Mutations of a nanobody against a DUF6894 domain-containing protein

The most distinctive residue of this binding site is a phenylalanine on a loop of the target, a large hydrophobic ring in the same loop as several acidic residues. The target is a DUF6894 domain-containing protein from Sphingomonas gellani, and the sequence shown may be one domain of it. The binder is a nanobody. Both chains are numbered sequentially, not by an antibody scheme.

Target sequence: MRCRPMARYFLHLSNSFGFIHDEEGAEAADLSDARTLAVTTIRSLLSDEIKDGRFNLKGKIEIADDRGVQLAVVPFSDAVEVADANARMTMDQPDRPGT

Starting nanobody sequence: QVQLQESGGGLVQAGGSLRLSCTYSGQTSRIAALGWFRQAPGKERETVATIQTRGGETQYADAVKGRFTISRDNAKDTVYLEMNSLKPEDTAVYYCASIYKYSGVLYPKNWGQGTQVTVSS

Predicted complex (target, then binder):
């Protein structure tokens, strides 16, 4: 198996408070690893927010390459599974990401 | 938690200048950057400028480059936005935020109440 060089991916935050450009980027082996990083990052920030009593799934990470080309989008809702006493809140979604 | 409070907004003629101030306090050790954001009526909130707490590196939205300057006074726990050559399209509520970093991703966690900037033609 050949060792593949790492590539730099940019994970831009977009939420109800606007868009924040990632100027540093992160090294990952491929897009699949960059998606995994996006998912774990979302879980980390949501965990921190829950400690302050906030849980807001309105947001996404946009993964781009070093030329600014968008390669993937990871909504916050894709990083977690939400269950509640009335699951009806989640069943009418093709038109609303997150719950 | 971090508390932030903006001041310095107001009404100004096109071509004029304003300086916004934001004082921040509380548990500030995790703050990776301070930022100014703005929201015009009917539009999404957008990033205007950020300044990193380590190293002081700044970033600006293209629409404000060369006209706005973000700076920080560490002794006063205050971040500023110097706005020059103001245009009617700069009219918005301006928000200060503390920005945290999660695996390199920047997330504005704490927000001030906002200060209105109105630029008349």
């Amino acid at each position: 198996m050949r060792c593949r060089p790492m590539a730099r991916y940019f994970l831009h935050l977009s939420n109800s408070f606007g868009f924040i450009h990632d100027e540093e980027g992160a090294e990952a082996a491929d897009l699949s690893d960059a998606r995994t990083l996006a998912v774990t990052t979302i879980r980390s920030l949501l965990s921190d927010e829950i400690k302050d009593g906030r849980f807001n799934l309105k947001g996404k990470i946009e993964i781009a390459d070093d030329r600014g080309v968008q390669l993937a989008v990871v909504p916050f809702s894709d990083a977690v599974e939400v269950a509640d006493a009335n699951a009806r809140m989640t069943m009418d979604q093709p038109d609303r990401p997150g719950t | 938690q971090v508390q932030l409070q903006e001041s310095g907004g107001g009404l100004v003629q096109a071509g004029g200048s304003l300086r916004l101030s934001c004082t921040y306090s509380g548990q500030t050790s995790r703050i990776a950057a301070l930022g100014w954001f703005r929201q015009a009526p009917g539009k999404e909130r957008e990033t205007v400028a950020t300044i990193q707490t380590r190293g002081g590196e700044t970033q600006y939205a293209d629409a404000v480059k060369g006209r706005f300057t973000i700076s920080r006074d560490n002794a006063k726990d205050t971040v500023y936005l110097e706005m020059n050559s103001l245009k009617p399209e700069d009219t918005a509520v301006y928000y200060c935020a503390s920005i945290y970093k999660y695996s390199g991703v920047l997330y504005p966690k704490n927000w001030g109440q906002g200060t209105q900037v109105t630029v008349s033609s």

The phenylalanine is F17 of the target. In the starting design it met the binder's framework residues R45 and W111, while the binder's F37, L106 and P108 lay against the target's I20 nearby. A second region, on the target's helices, was acidic: D48, E49 and D52, with the basic R54 close by. There the binder placed R30 from CDR1 and Y102, Y107 and K109 from CDR3. Between the two regions, the binder's V105 sat among L11, T41 and I61, and its K101 paired with E24.

Structures and outcomes alike came from a structure prediction model; they are plausible estimates, and nothing was measured. Each trial changed the parent, meaning the best design so far.

Trial 1 was L106T, in CDR3, where the parent's leucine rested on the target's I20. The variant ranked lower in predicted affinity, and the parent was kept. T106 still touched I20, but the binder's F37 lost its contact with that residue, T47 lost a hydrogen bond to the backbone of F19, and S103 no longer met T41. Threonine is smaller and more polar than leucine, which probably suited the hydrophobic I20 less well.

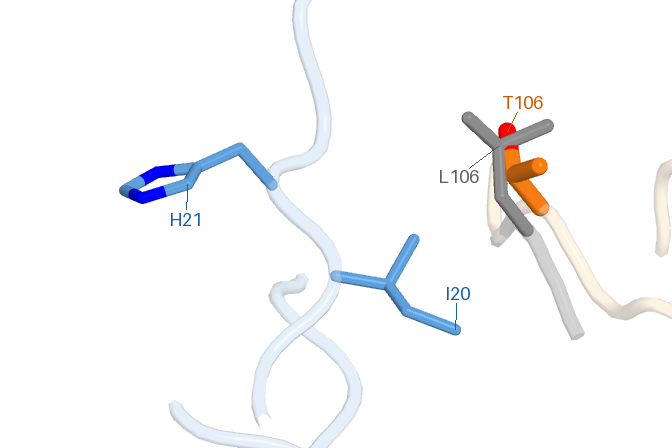
L106T, with the old side chain in gray, the new one in orange and target residues I20 and H21 in blue. These views use one predicted model apiece and draw its polar contacts as dashes; the text counts only contacts that most of the models share.

Trial 2 combined Y102I+L106I, both in CDR3. Y102 lay against the target's S44, L45 and D48 and hydrogen-bonded to D48; L106 touched I20. Predicted affinity fell sharply, and the parent stayed. The model gave no placement reliable enough to read new contacts from. Isoleucine cannot replace tyrosine's hydrogen bond, a likely part of the loss, but the two mutations were not separated.

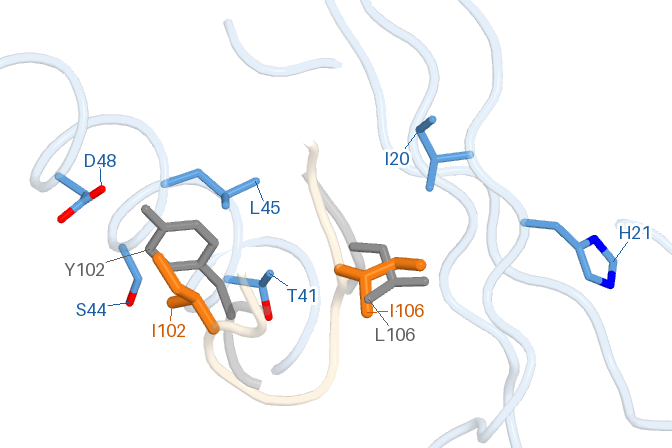
Y102I+L106I, with target residues I20, H21, T41, S44, L45 and D48.

Trial 3 tested Y100H, also in CDR3, where the tyrosine only grazed the target's D48. This design ranked below the parent, which was retained. H100 made no lasting contact. Elsewhere, the salt bridge between the binder's R30 and D48 disappeared, and T47 exchanged its hydrogen bond to the backbone of F19 for one to the backbone of F17. The lost charge pair may account for some of the drop, though the contacts do not show why this mutation disturbed it.

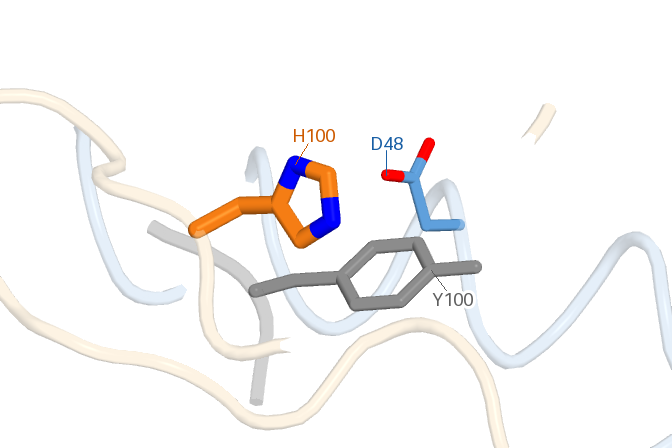
Y100H, with target residue D48.

Trial 4 returned to position 102 with Y102L, replacing the tyrosine that touched S44, L45 and D48 and hydrogen-bonded to D48. The predicted loss was large, and the parent did not change. Again no trustworthy placement was available. Leucine is hydrophobic but has neither a ring nor a hydroxyl, so it probably could not satisfy the polar side of this site.

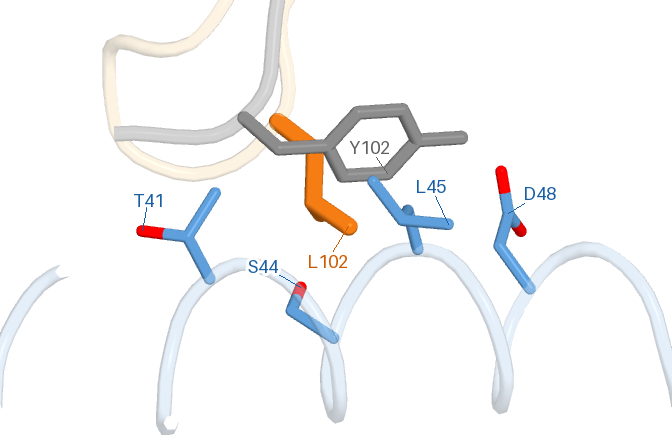
Y102L laid onto the earlier design's pose, with target residues T41, S44, L45 and D48.

Trial 5 was Y107M. In the parent, this CDR3 tyrosine lay against the target's L13, L45 and E49 and hydrogen-bonded to E49. Predicted affinity fell, so Y107 was kept. M107 touched the same three residues, but the hydrogen bond was gone. Methionine has no hydroxyl with which to make it, a plausible reason for the lower rank.

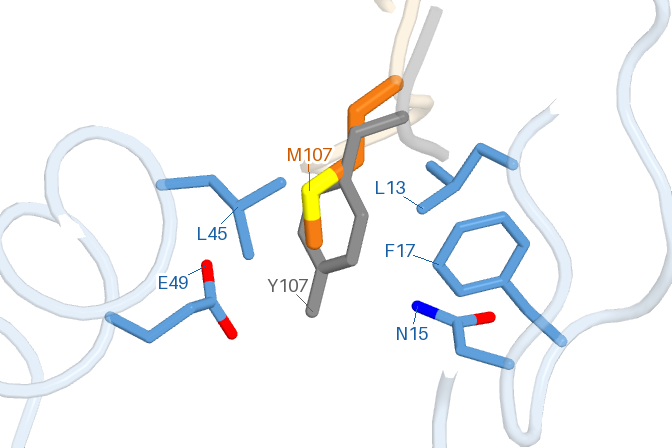
Y107M, with target residues L13, N15, F17, L45 and E49.

Trial 6 joined S103Y+K109R, both in CDR3. S103 touched the target's T41, while K109 formed salt bridges with D48, E49 and D52 despite lying near the like-charged R54. The pair ranked higher, and both mutations were carried into a new parent. Y103 reached L37, T40 and T41. R109 kept salt bridges with E49 and D52, lay against D48 and hydrogen-bonded to its backbone, while its own backbone hydrogen-bonded to R54; the like charges remained close. The binder's Y107 gained contact with F76 but lost its hydrogen bond to E49. The larger tyrosine and the arginine, which can make more hydrogen bonds than lysine, may both have helped, but their shares cannot be told apart.

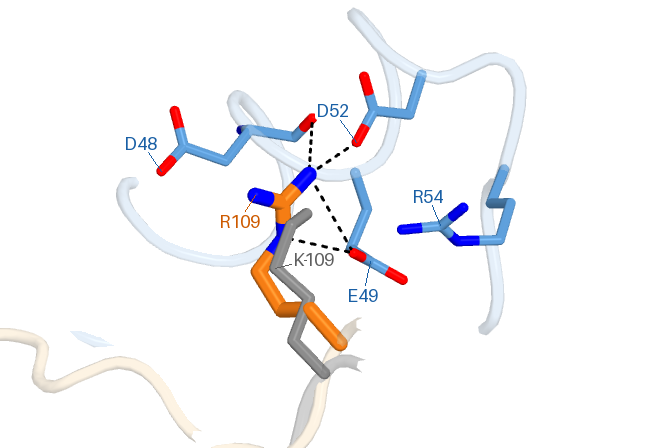
K109R, with target residues D48, E49, D52 and R54.

Trial 7 was P108S. The proline, near the end of CDR3, lay against the target's F17 and I20. The variant ranked far lower, leaving the parent as it was. The binder settled in a different pose, with S108 hydrogen-bonded to D48. Serine is small and polar, and probably a poor substitute beside two hydrophobic residues.

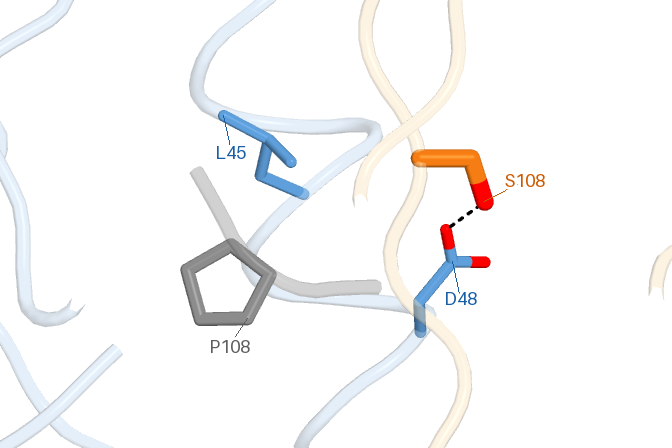
P108S, with the old binder laid onto the new pose and target residues L45 and D48.

Trial 8 tried Q52R in CDR2, where the glutamine had only slight contact with the target's E24. Although R52 formed a salt bridge with E24, the design ranked lower, and Q52 was retained. The binder's K101 already paired with E24, so a second positive charge there may have added little; the contacts do not explain why it cost anything.

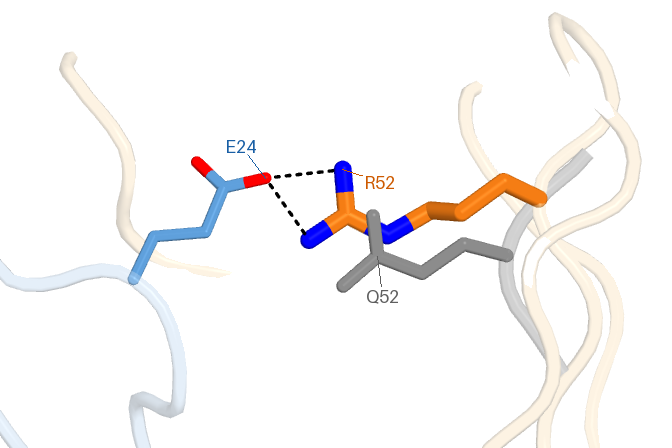
Q52R, with target residue E24.

Trial 9 was V105L, in the middle of CDR3. V105 sat against the target's L11, L13 and T41. Predicted affinity dropped, and valine stayed in the parent. L105 kept L13 and T41 but met H12 in place of L11. The extra bulk of leucine may have fitted this spot less well.

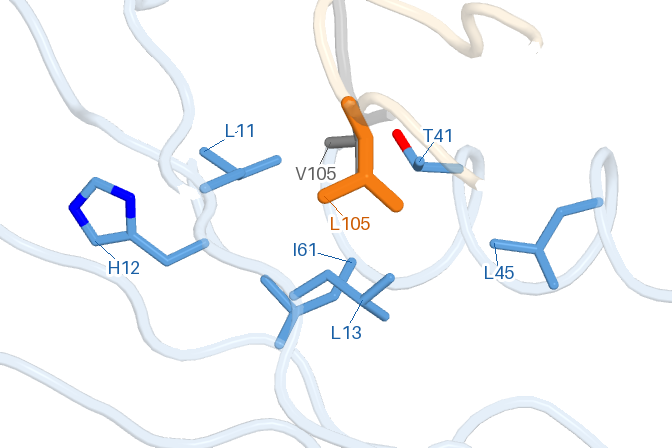
V105L, with target residues L11, H12, L13, T41, L45 and I61.

Trial 10 was Y102F, which removed only the hydroxyl from the tyrosine that touched S44, L45 and D48 and hydrogen-bonded to D48. The variant ranked far below the parent, which was unchanged. No reliable placement could be read. Because the ring was retained, the result points to the hydroxyl, and so probably to the hydrogen bond with D48.

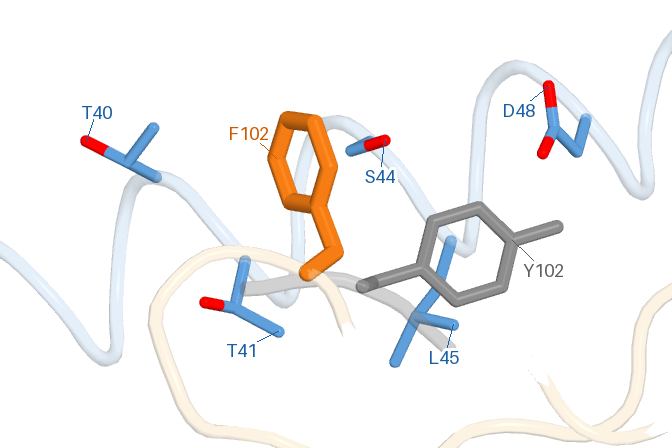
Y102F, with target residues T40, T41, S44, L45 and D48.

Trial 11 joined R30H+Y102W. In the parent, R30 of CDR1 formed a salt bridge with the target's D48, and Y102 hydrogen-bonded to the same residue while touching S44 and L45. A large predicted loss followed, and neither mutation was kept. The new contacts could not be read with confidence. Both mutations altered partners of D48, which may be why the loss was severe, but it cannot be assigned to either one.

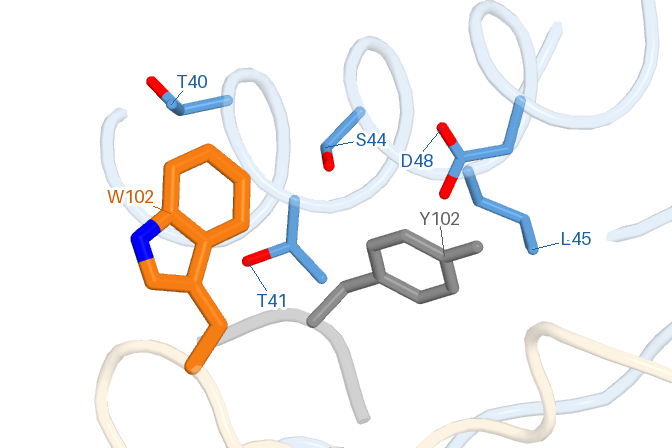
Y102W, with target residues T40, T41, S44, L45 and D48.

Trial 12 was R30E, which reversed the charge of the residue paired with D48. It ranked lower than the parent, and R30 remained. E30 made no lasting contact. R109 gained a salt bridge with D48 but lost its hydrogen bond to the backbone there, and Y107 regained its hydrogen bond to E49. These gains did not make up the difference, probably because glutamate and D48 repel each other.

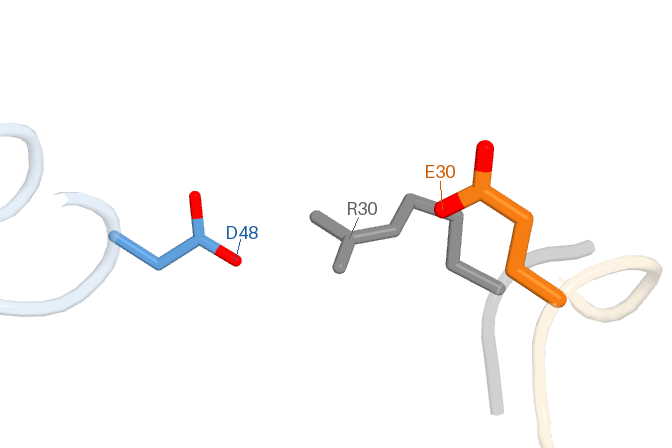
R30E, with target residue D48.

Trial 13 was Y103E, at the CDR3 tyrosine that touched the target's L37, T40 and T41. Predicted affinity fell, and Y103 was kept. E103 still reached L37 and T41 but not T40, and the salt bridge between the binder's K101 and E24 was lost. A charged side chain is probably less at home than an aromatic one beside L37.

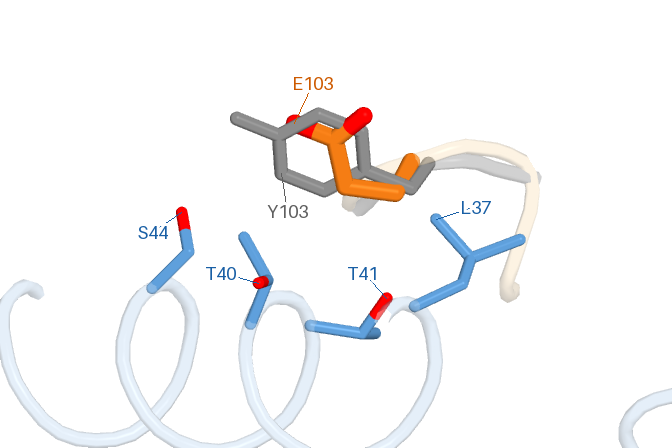
Y103E, with target residues L37, T40, T41 and S44.

Trial 14 was Y102E, again replacing the tyrosine that hydrogen-bonded to D48 and touched S44 and L45. It ranked far lower, and the parent was retained. The binder shifted: E102 hydrogen-bonded to S44 and, through its backbone, to T41. K101 gained a salt bridge with D22 and a hydrogen bond to the backbone of G25, but R30 lost D48, Y107 lost L13 and E49, and the binder's E57 came close to the like-charged E23. A negative charge was probably unwelcome beside D48.

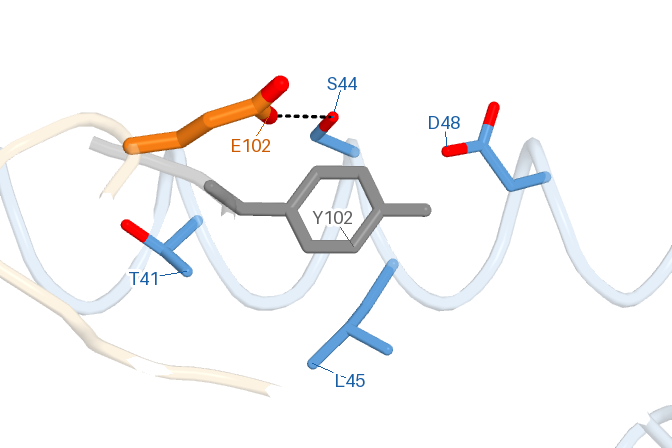
Y102E, with target residues T41, S44, L45 and D48.

Trial 15 was I99L, at the start of CDR3, where the isoleucine had no lasting contact with the target. The variant ranked higher and became the parent. L99 just reached I20, while Y103 gained contact with S44 and R109 with E49. The two side chains are the same size but branch differently, which may have eased the loop into a better arrangement; the contacts explain the gain only in part.

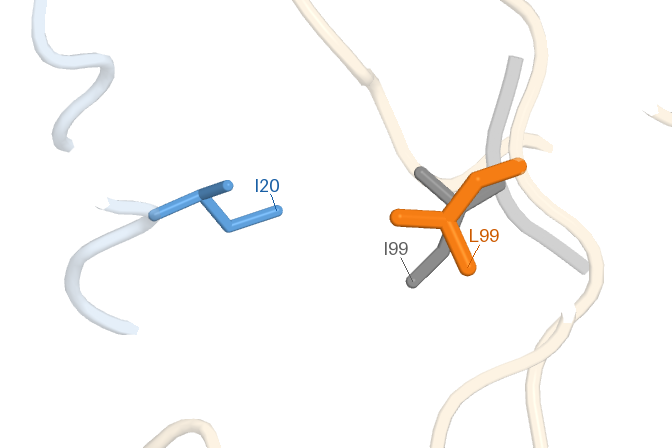
I99L, with target residue I20.

Trial 16 was G104T, in CDR3, where the glycine had only slight contact with the target's D22. Predicted affinity rose, and the mutation was kept. T104 hydrogen-bonded to D22 and lay against E24. Elsewhere, T47 gained a backbone-to-backbone hydrogen bond with F17, and Q59 one to the backbone of H21. E57 now lay near E23 instead of E24, and Y103 lost T40 and S44. Glycine has no side chain, so the added hydroxyl probably helped by giving D22 a partner.

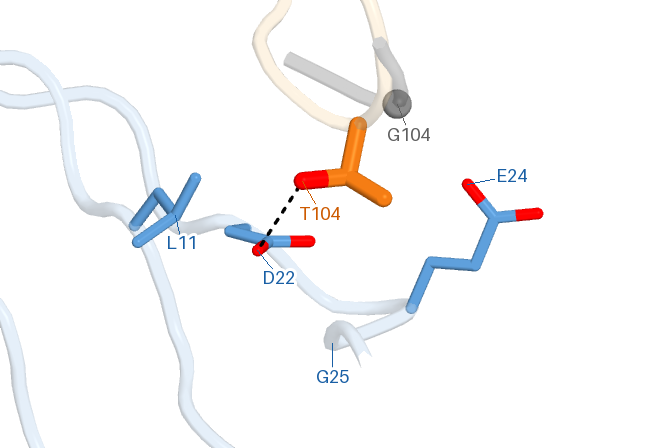
G104T, with target residues L11, D22, E24 and G25.

The best design overall therefore carried S103Y+K109R+I99L+G104T, and ranked far higher than the starting nanobody in predicted affinity.

Final nanobody sequence: QVQLQESGGGLVQAGGSLRLSCTYSGQTSRIAALGWFRQAPGKERETVATIQTRGGETQYADAVKGRFTISRDNAKDTVYLEMNSLKPEDTAVYYCASLYKYYTVLYPRNWGQGTQVTVSS

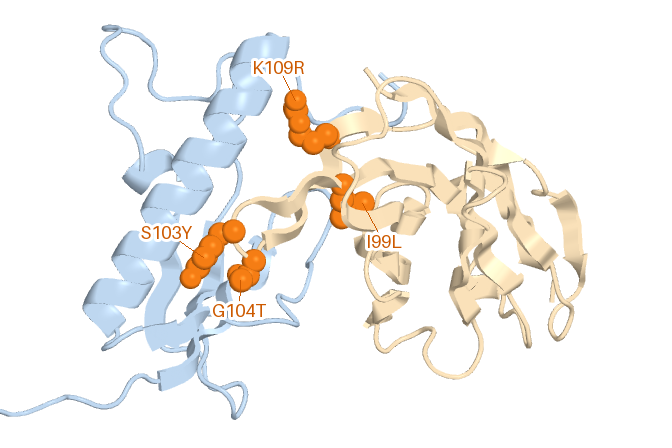
The whole final complex, with the target in pale blue, the binder in pale orange and the side chains that differ from the start as orange spheres.

For this target, the predictions favor a binder that serves both regions. Position 102 was the most demanding: tyrosine was preferred to every replacement tried, and the loss of its hydroxyl alone was costly. Around D48, E49 and D52, they favor positive charge, with arginine at 30 and arginine at 109, although the gain at 109 came together with S103Y. A negative charge at 30 or 102 is best avoided.

Beside F17 and I20, proline at 108 was strongly preferred to serine, and leucine at 106 to threonine. Valine suited position 105 better than leucine. Tyrosine was favored over methionine at 107, though its hydrogen bond to E49 was not essential, since the improved parent lacked it. At 103, tyrosine was preferred to glutamate; its advantage over serine was never tested alone. Threonine at 104 offers a small polar partner for D22, while an extra positive charge at 52 did not help, even with E24 in reach.